# Editing a nanobody against a single-stranded DNA-binding protein

The target, a single-stranded DNA-binding protein from Bacillaceae: MLNQVTLIGRLTKDPDLMFTNSGVAYVKLFLAVQRPFKNNEGVNDVDFIPCTIWRKRAENTANYCHKGSLVAVTGRIQIRQFTNKEEEKVFVTEVVGEDLRFLKLESSRRQQEQKQQQTANQTP

The starting binder, a nanobody: EVQLVESGGGLVQAGGSLRLSCVASGIISSISALAWYRQPPGNERDWVATIHRTKTFYADSVKGRFTVSRDNAKNTLYLQMNSLEPEDTATYYCWDQSNDIWGQGTLVTVSS

Structure prediction before any mutation:
Amino acid sequence: MLNQVTLIGRLTKDPDLMFTNSGVAYVKLFLAVQRPFKNNEGVNDVDFIPCTIWRKRAENTANYCHKGSLVAVTGRIQIRQFTNKEEEKVFVTEVVGEDLRFLKLESSRRQQEQKQQQTANQTP
Amino acid sequence: EVQLVESGGGLVQAGGSLRLSCVASGIISSISALAWYRQPPGNERDWVATIHRTKTFYADSVKGRFTVSRDNAKNTLYLQMNSLEPEDTATYYCWDQSNDIWGQGTLVTVSS
């Protein structure tokens, strides 16, 4: 049995480190992945792929990534099911990230430096 | 190598308060997630609270009663425990998630 996906894309917002009721760290994020072809309006559509990163990798993501960071995520597709308030079953497809690698492009590095300065000014 | 040493444990009556400290022998990075766990007698280690940068997170059983904080200048993690209950009796451990380093623990006993 095989369930493997690899994505390269940009974070749509600053990652926030969260914790389960048993203290396990995670980050939920959307990865913006551009399609390799233009639509009828001459632009490349973007897919926003929900990803969950766990434990130490989640801590590293929250510590070193920001909105717009270019990353490579490898992991698996997971489908979660829950019942909403209207008693309907809802299926959510997400990527469970097993690894996340920072792709340190020149523009991404400059964004990280600017974001770190902005965060310091806004946090206390 | 960073080493973590907990202190401040002891015997306290129900309804009382206690403040635990966890001192690092080296510099704890300001971006490390630091946590308190506890192990009740004869049970598994349970999560209590975590601090990451300025954000704090708590297990439901301690919300509103316990407060986690850190003092980066002193390389110290704190746990203020108020309104203690006998169920809070446990050995309390601090954990540096970034380095996967645990302290040796400090015993808290809450009597009726």
């Amino acid at each position: 049995m095989l369930n493997q996906v690899t994505l390269i894309g940009r974070l749509t917002k600053d990652p926030d480190l969260m914790f389960t009721n048993s203290g396990v760290a995670y980050v939920k994020l959307f990865l913006a992945v551009q399609r390799p072809f233009k639509n009828n309006e001459g632009v490349n559509d973007v897919d926003f792929i929900p990803c969950t990163i766990w434990r130490k990798r989640a801590e590293n993501t929250a510590n070193y990534c920001h909105k717009g960071s270019l990353v490579a995520v490898t992991g698996r597709i997971q489908i979660r099911q829950f019942t909403n308030k209207e008693e309907e079953k809802v299926f959510v497809t997400e990527v469970v990230g097993e690894d996340l690698r920072f792709l340190k492009l020149e523009s991404s590095r400059r964004q990280q430096e600017q974001k770190q300065q902005q965060t310091a000014n806004q946090t206390p | 190598e960073v080493q973590l040493v907990e202190s401040g444990g002891g015997l306290v009556q129900a309804g009382g308060s206690l403040r635990l400290s966890c001192v690092a022998s080296g510099i704890i990075s300001s971006i490390s997630a630091l946590a308190w766990y506890r192990q009740p007698p004869g049970n598994e280690r349970d999560w209590v609270a975590t601090i990451h940068r300025t954000k704090t997170f708590y297990a439901d059983s301690v919300k509103g009663r316990f407060t986690v904080s850190r003092d980066n200048a002193k390389n110290t993690l704190y746990l203020q425990m108020n309104s203690l209950e006998p169920e809070d009796t446990a050995t309390y451990y601090c954990w540096d998630q970034s380095n996967d380093i645990w302290g040796q623990g400090t015993l808290v006993t809450v009597s009726s």

The site had two parts. A strand and its flanking loops, from target Asp16 to Gly23, presented Phe19 to the binder's CDR2 and framework. A helical stretch bearing target Lys56, Glu59, Asn63 and Tyr64 mainly faced CDR1 and CDR3.

Residues are numbered sequentially along each chain, without an antibody scheme. All structures were modeled rather than measured, so every effect on binding is a prediction.

## Step 1: Ile31 to Leu

Binder Ile31 in CDR1, which lay against target Asn63 and Tyr64 and hydrogen-bonded to Asn63 through its backbone, became Leu. The variant was a better predicted binder and became the running best. Leucine made the same contacts, so these did not explain the gain.

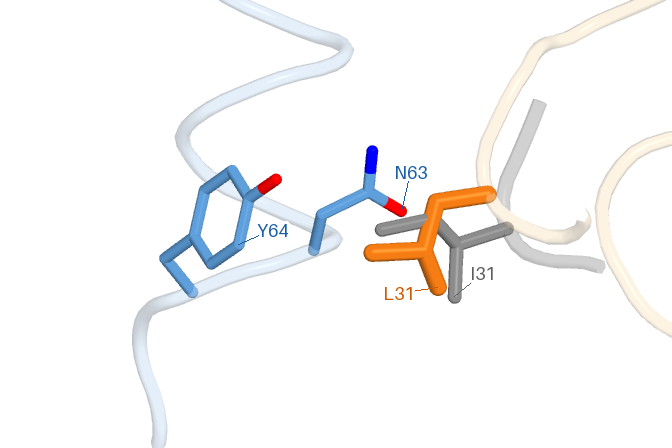
Ile31 to Leu beside target Asn63 and Tyr64, with the old side chain gray, the new one orange and target residues blue. Each close-up shows one of several predicted models, with close polar atoms joined by dashes; the text goes by what most predictions agree on, which may be fewer bonds.

## Step 2: Leu31 to Ser and Phe57 to Tyr

Binder Leu31, resting on target Asn63 and Tyr64, became Ser, while Phe57, resting on target Phe19, became Tyr. This gave a far poorer predicted binder, and both edits were dropped. Ser31 kept only the backbone hydrogen bond. Tyr57 stayed on Phe19 and added a hydrogen bond to the backbone of target Leu17. Either edit could have been responsible.

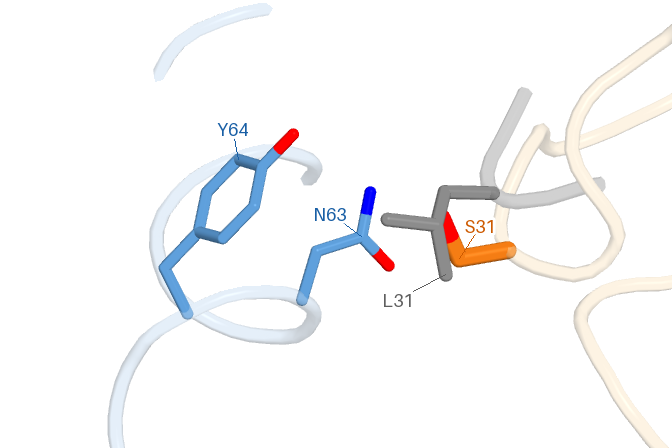
Leu31 to Ser beside target Asn63 and Tyr64.

## Step 3: Leu31 to Ile and Ser32 to Lys

Binder Leu31, against target Asn63 and Tyr64, reverted to Ile, and Ser32, which grazed target Glu59, became Lys. A far poorer predicted binder resulted and was discarded. It could not be placed reliably on the target. Only Lys32 distinguished it from the starting design, suggesting that this long, charged side chain fitted badly.

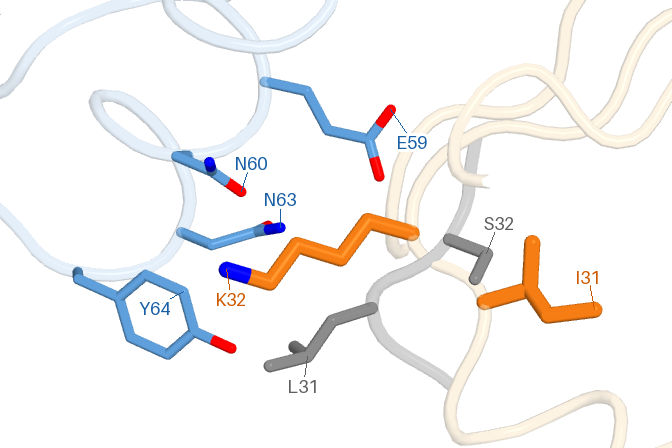
Leu31 to Ile and Ser32 to Lys, overlaid on the earlier pose, with target Glu59, Asn60, Asn63 and Tyr64.

## Step 4: Thr50 to Ser and Arg53 to Lys

In CDR2, Thr50, touching target Phe19, became Ser, and Arg53, hydrogen-bonded to the backbone of target Asn63, became Lys. The pair made a better predicted binder and was carried forward. Ser50 still touched Phe19, while Lys53 bonded to the backbone of target Ala62 instead. Binder Ala33 gained packing against target Glu59, as did binder Phe57 against target Met18. The smaller side chains may have let the surfaces settle closer, though neither edit was tested alone.

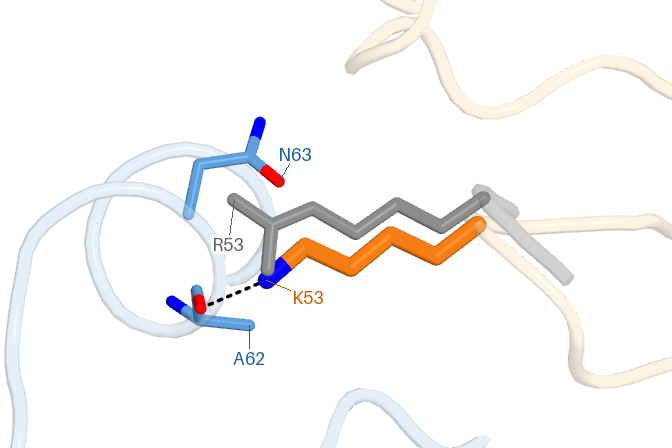
Arg53 to Lys beside target Ala62 and Asn63.

## Step 5: Ser32 to Leu and Phe57 to Leu

Leucine replaced both binder Ser32, in marginal contact with target Glu59, and Phe57, which covered target Met18 and Phe19. The running best stood, as this was a much poorer predicted binder. No dependable binding geometry emerged. Losing the broad aromatic face was one possible cause, and a poor fit at position 32 another.

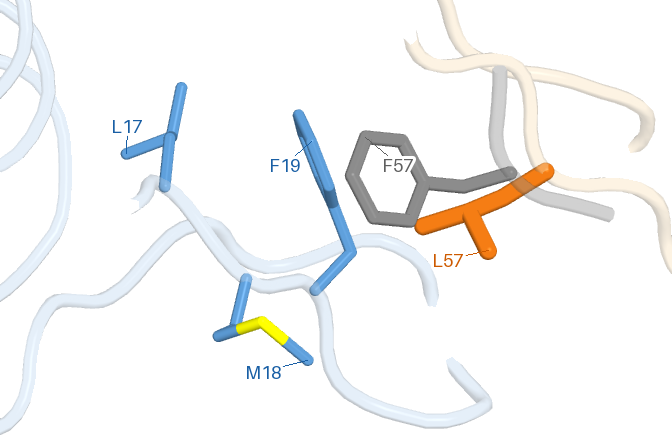
Phe57 to Leu beside target Leu17, Met18 and Phe19.

## Step 6: Ser32 to His and Gln97 to Leu

Binder Ser32, brushing target Glu59, became His, and Gln97 in CDR3, hydrogen-bonded to the same glutamate, became Leu. The result was a better predicted binder, and both edits joined the running best. His32 still scarcely reached Glu59, whereas Leu97 packed against target Arg55 and Glu59. Charged side chains have nonpolar stems, which leucine plausibly covered well, although a contribution from His32 could not be excluded.

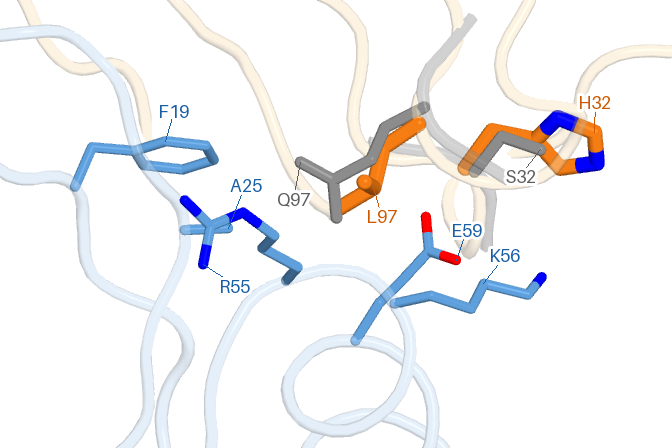
Gln97 to Leu and Ser32 to His, with target Phe19, Ala25, Arg55, Lys56 and Glu59.

## Step 7: Ala33 to His

Binder Ala33, which sat against target Glu59 and hydrogen-bonded to it through the backbone, became His. This single edit produced a far poorer predicted binder and was not kept. The complex could not be modeled with confidence. A ring probably demanded more room than the methyl group it replaced had available.

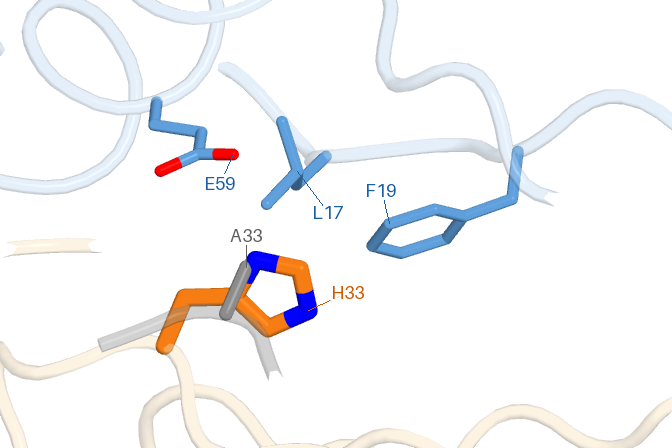
Ala33 to His among target Leu17, Phe19 and Glu59.

## Step 8: Leu31 to Ile and Leu97 to Ser

Binder Leu31, on target Asn63 and Tyr64, became Ile, and Leu97, on target Arg55 and Glu59, became Ser. The variant was set aside as a much poorer predicted binder.

Ile31 only skimmed its neighbors, and Ser97 traded packing for a hydrogen bond to Glu59. Binder Ala33 left Glu59 for target Phe19, and binder Trp47 lost target Ser22. Binder Tyr37 and His52 gained packing against target Gly23 and Ala62, respectively. Such scattered changes suggested that the whole nanobody had shifted.

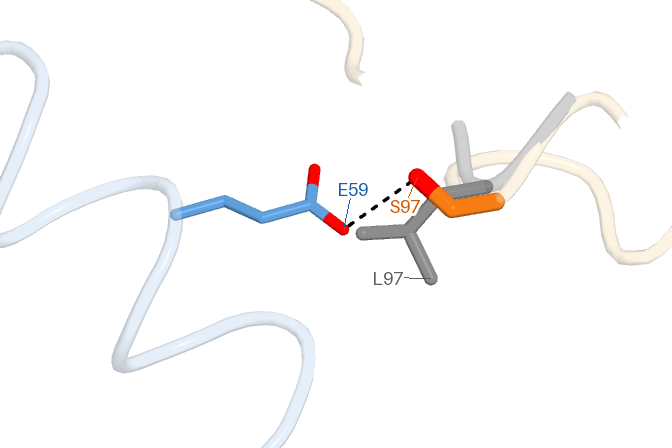
Leu97 to Ser beside target Glu59, with the old binder overlaid on the new pose.

## Step 9: Leu31 to Tyr and Ser50 to Arg

Tyrosine replaced binder Leu31, which contacted target Asn63 and Tyr64, and arginine replaced Ser50, which contacted target Phe19. Together they made a far poorer predicted binder, and neither was retained. Its placement on the target was uncertain. Both edits added bulk at existing contacts, so crowding was a reasonable guess.

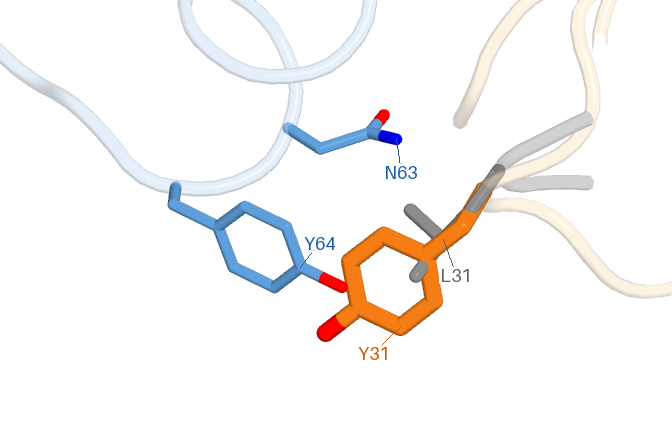
Leu31 to Tyr beside target Asn63 and Tyr64.

## Step 10: Ala33 to Met and Ser98 to His

Binder Ala33, against target Glu59, became Met. Ser98, hydrogen-bonded to Glu59 and, through its backbone, to target Lys56, became His. This was a poorer predicted binder, so the running best remained.

The hydrogen bonds at both positions survived, Met33 additionally reached target Leu17 and Phe19, and His98 leaned on Glu59. However, binder Phe57 lost target Met18. The larger residues may have gained local contacts at the expense of overall fit.

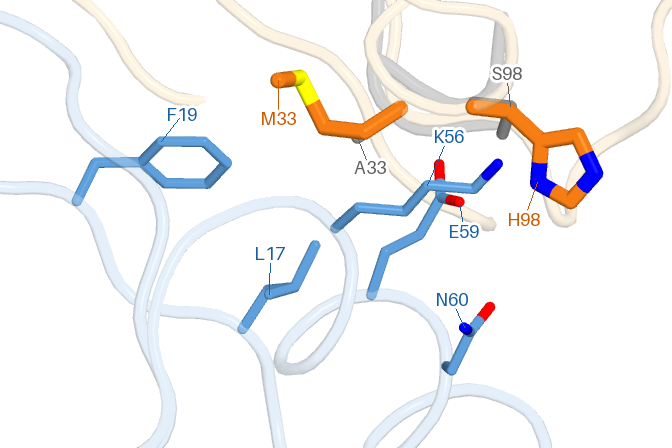
Ala33 to Met and Ser98 to His, with target Leu17, Phe19, Lys56, Glu59 and Asn60.

## Step 11: Ala33 to His and Leu97 to Trp

Binder Ala33, beside target Glu59, became His, while Leu97, lying on target Arg55 and Glu59, became Trp. The combination was a far poorer predicted binder and was dropped. No trustworthy pose was found. His33 alone had done the same, so little could be inferred about tryptophan except that it offered no rescue.

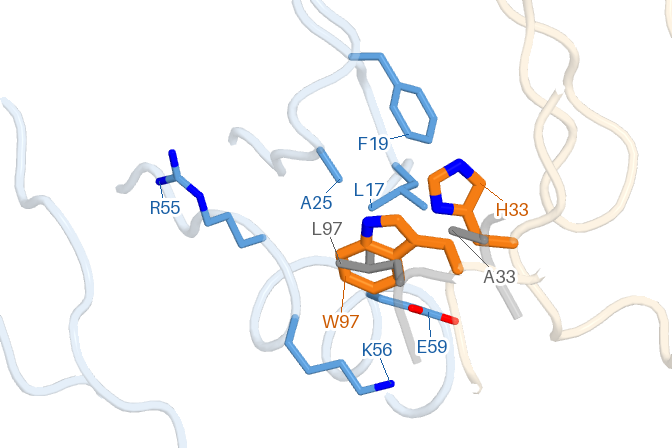
Leu97 to Trp and Ala33 to His, with target Leu17, Phe19, Ala25, Arg55, Lys56 and Glu59.

## Step 12: Leu31 to Thr

Binder Leu31, packed against target Asn63 and Tyr64, became Thr. The variant was about as good a predicted binder as the running best, which kept its leucine. Thr31 preserved the packing and backbone hydrogen bond with Asn63 but lost Tyr64, suggesting that the tyrosine contact was dispensable.

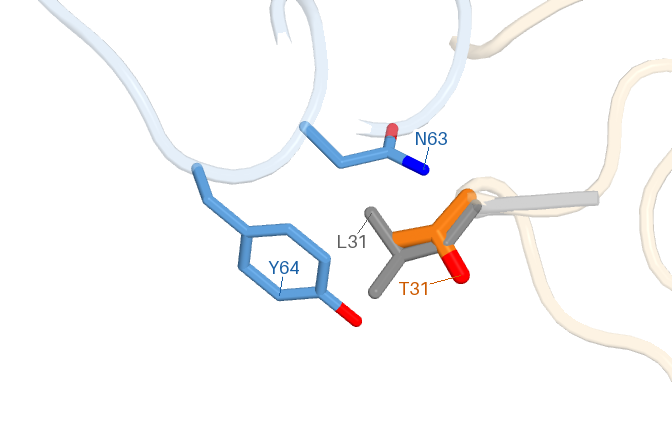
Leu31 to Thr beside target Asn63 and Tyr64.

## Step 13: Ser50 to Thr and Ser98 to Pro

Binder Ser50, touching target Phe19, reverted to Thr, and Ser98, hydrogen-bonded to target Lys56 and Glu59, became Pro. These edits yielded a much poorer predicted binder and were discarded.

Thr50 still met Phe19. Pro98 kept the backbone bond to Lys56 but, lacking a hydroxyl, merely rested on Glu59. Binder Ala33 no longer packed against Glu59, nor Leu97 against target Arg55. The missing hydrogen bond, proline's rigidity or threonine's extra methyl could each have contributed.

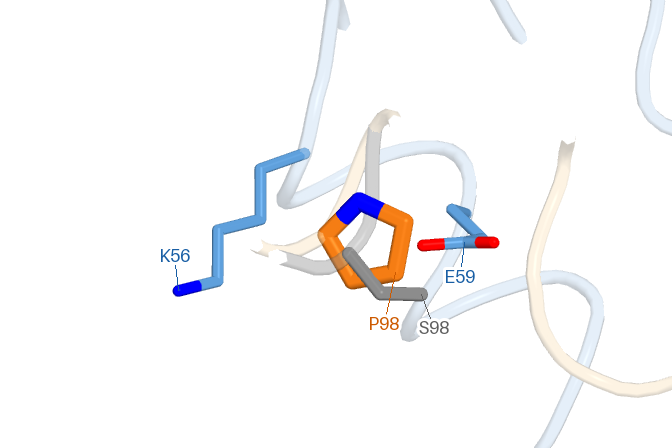
Ser98 to Pro beside target Lys56 and Glu59.

## Step 14: Leu97 to Ile

Binder Leu97, against target Arg55 and Glu59, became its isomer Ile. Leucine stayed, because the variant was a poorer predicted binder. Ile97 touched target Phe19 instead, and framework Tyr37 lost a hydrogen bond to the backbone of target Gly23. As the two side chains are similarly hydrophobic, shape probably made the difference.

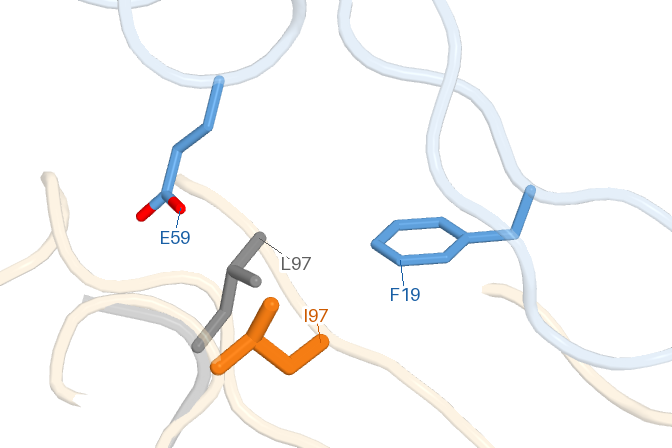
Leu97 to Ile beside target Phe19 and Glu59, with the old binder overlaid on the new pose.

## Step 15: His32 to Tyr and Ala33 to Asn

Binder His32, at the fringe of target Glu59, became Tyr, and Ala33, packed and backbone-bonded to that glutamate, became Asn. The outcome was a far poorer predicted binder, and the running best was unchanged. Without a reliable pose the cause remained open, although the result agreed with earlier enlargements of position 33.

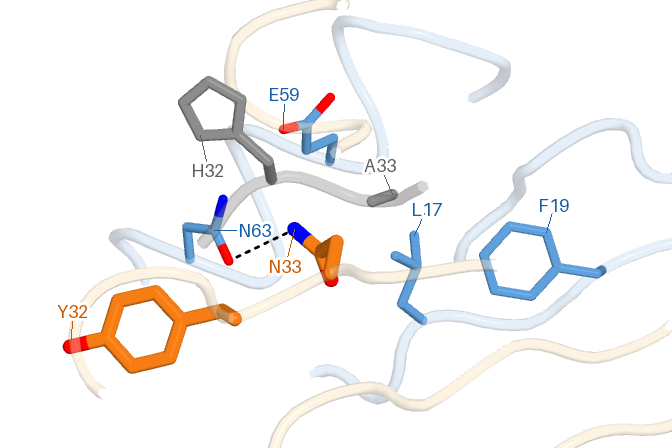
Ala33 to Asn and His32 to Tyr, with target Leu17, Phe19, Glu59 and Asn63.

## Step 16: His52 to Thr

Binder His52 in CDR2, which lay on target Leu17 and hydrogen-bonded to target Asn63, became Thr. The edit gave a far poorer predicted binder and was not adopted. Thr52 touched target Leu17 and Phe19 but made no bond to Asn63, and binder Lys53 lost its bond to the backbone of target Ala62. Histidine apparently bridged the two parts of the site in a way that the shorter threonine could not.

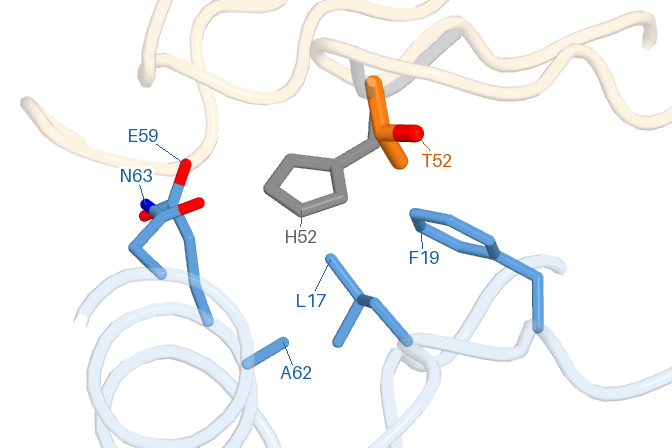
His52 to Thr among target Leu17, Phe19, Glu59, Ala62 and Asn63.

## The resulting design

The best design overall: EVQLVESGGGLVQAGGSLRLSCVASGIISSLHALAWYRQPPGNERDWVASIHKTKTFYADSVKGRFTVSRDNAKNTLYLQMNSLEPEDTATYYCWDLSNDIWGQGTLVTVSS

It carried Ile31 to Leu, Ser32 to His, Thr50 to Ser, Arg53 to Lys and Gln97 to Leu, and was a far better predicted binder than the start, with a confidently modeled interface.

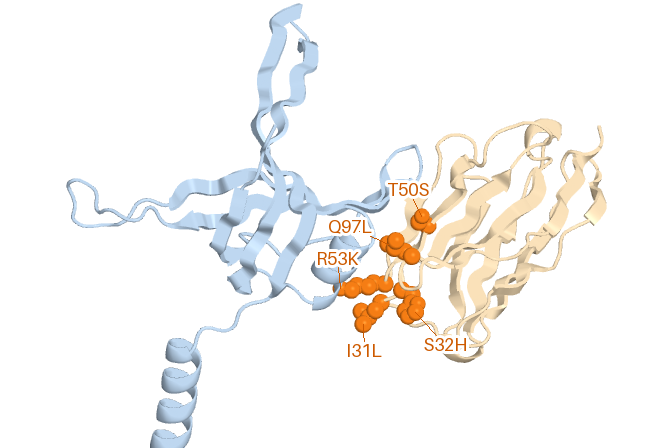
The whole final complex, with the target pale blue, the binder pale orange and side chains that differ from the start as orange spheres.

## What this target wants from a binder

Around target Phe19, the predictions favored aromatic cover from binder Trp47 and Phe57, with a small Ser50 alongside. Binder Tyr37 bonded to the backbone of target Gly23, and binder Lys55 formed a salt bridge with target Asp16, though these two, like Trp47, were never edited. Binder position 52 was best served by histidine, which spanned target Leu17 and Asn63, with Lys53 next to it bonding to the backbone of target Ala62.

Around target Glu59, the favored binder residues were a small Ala33, a nonpolar Leu97 and a hydrogen-bonding Ser98. At binder position 31, either Leu or Thr suited target Asn63.

The predictions argued against shortening His52 or exchanging Leu97 even for its isomer. Every variant that enlarged Ala33 was also a poorer predicted binder. Lys32, Arg50, Leu57 and Pro98 deserved caution too, though each arrived with a second edit. Added contacts were no guarantee of improvement, and the models favored side chains that kept both parts of the site engaged.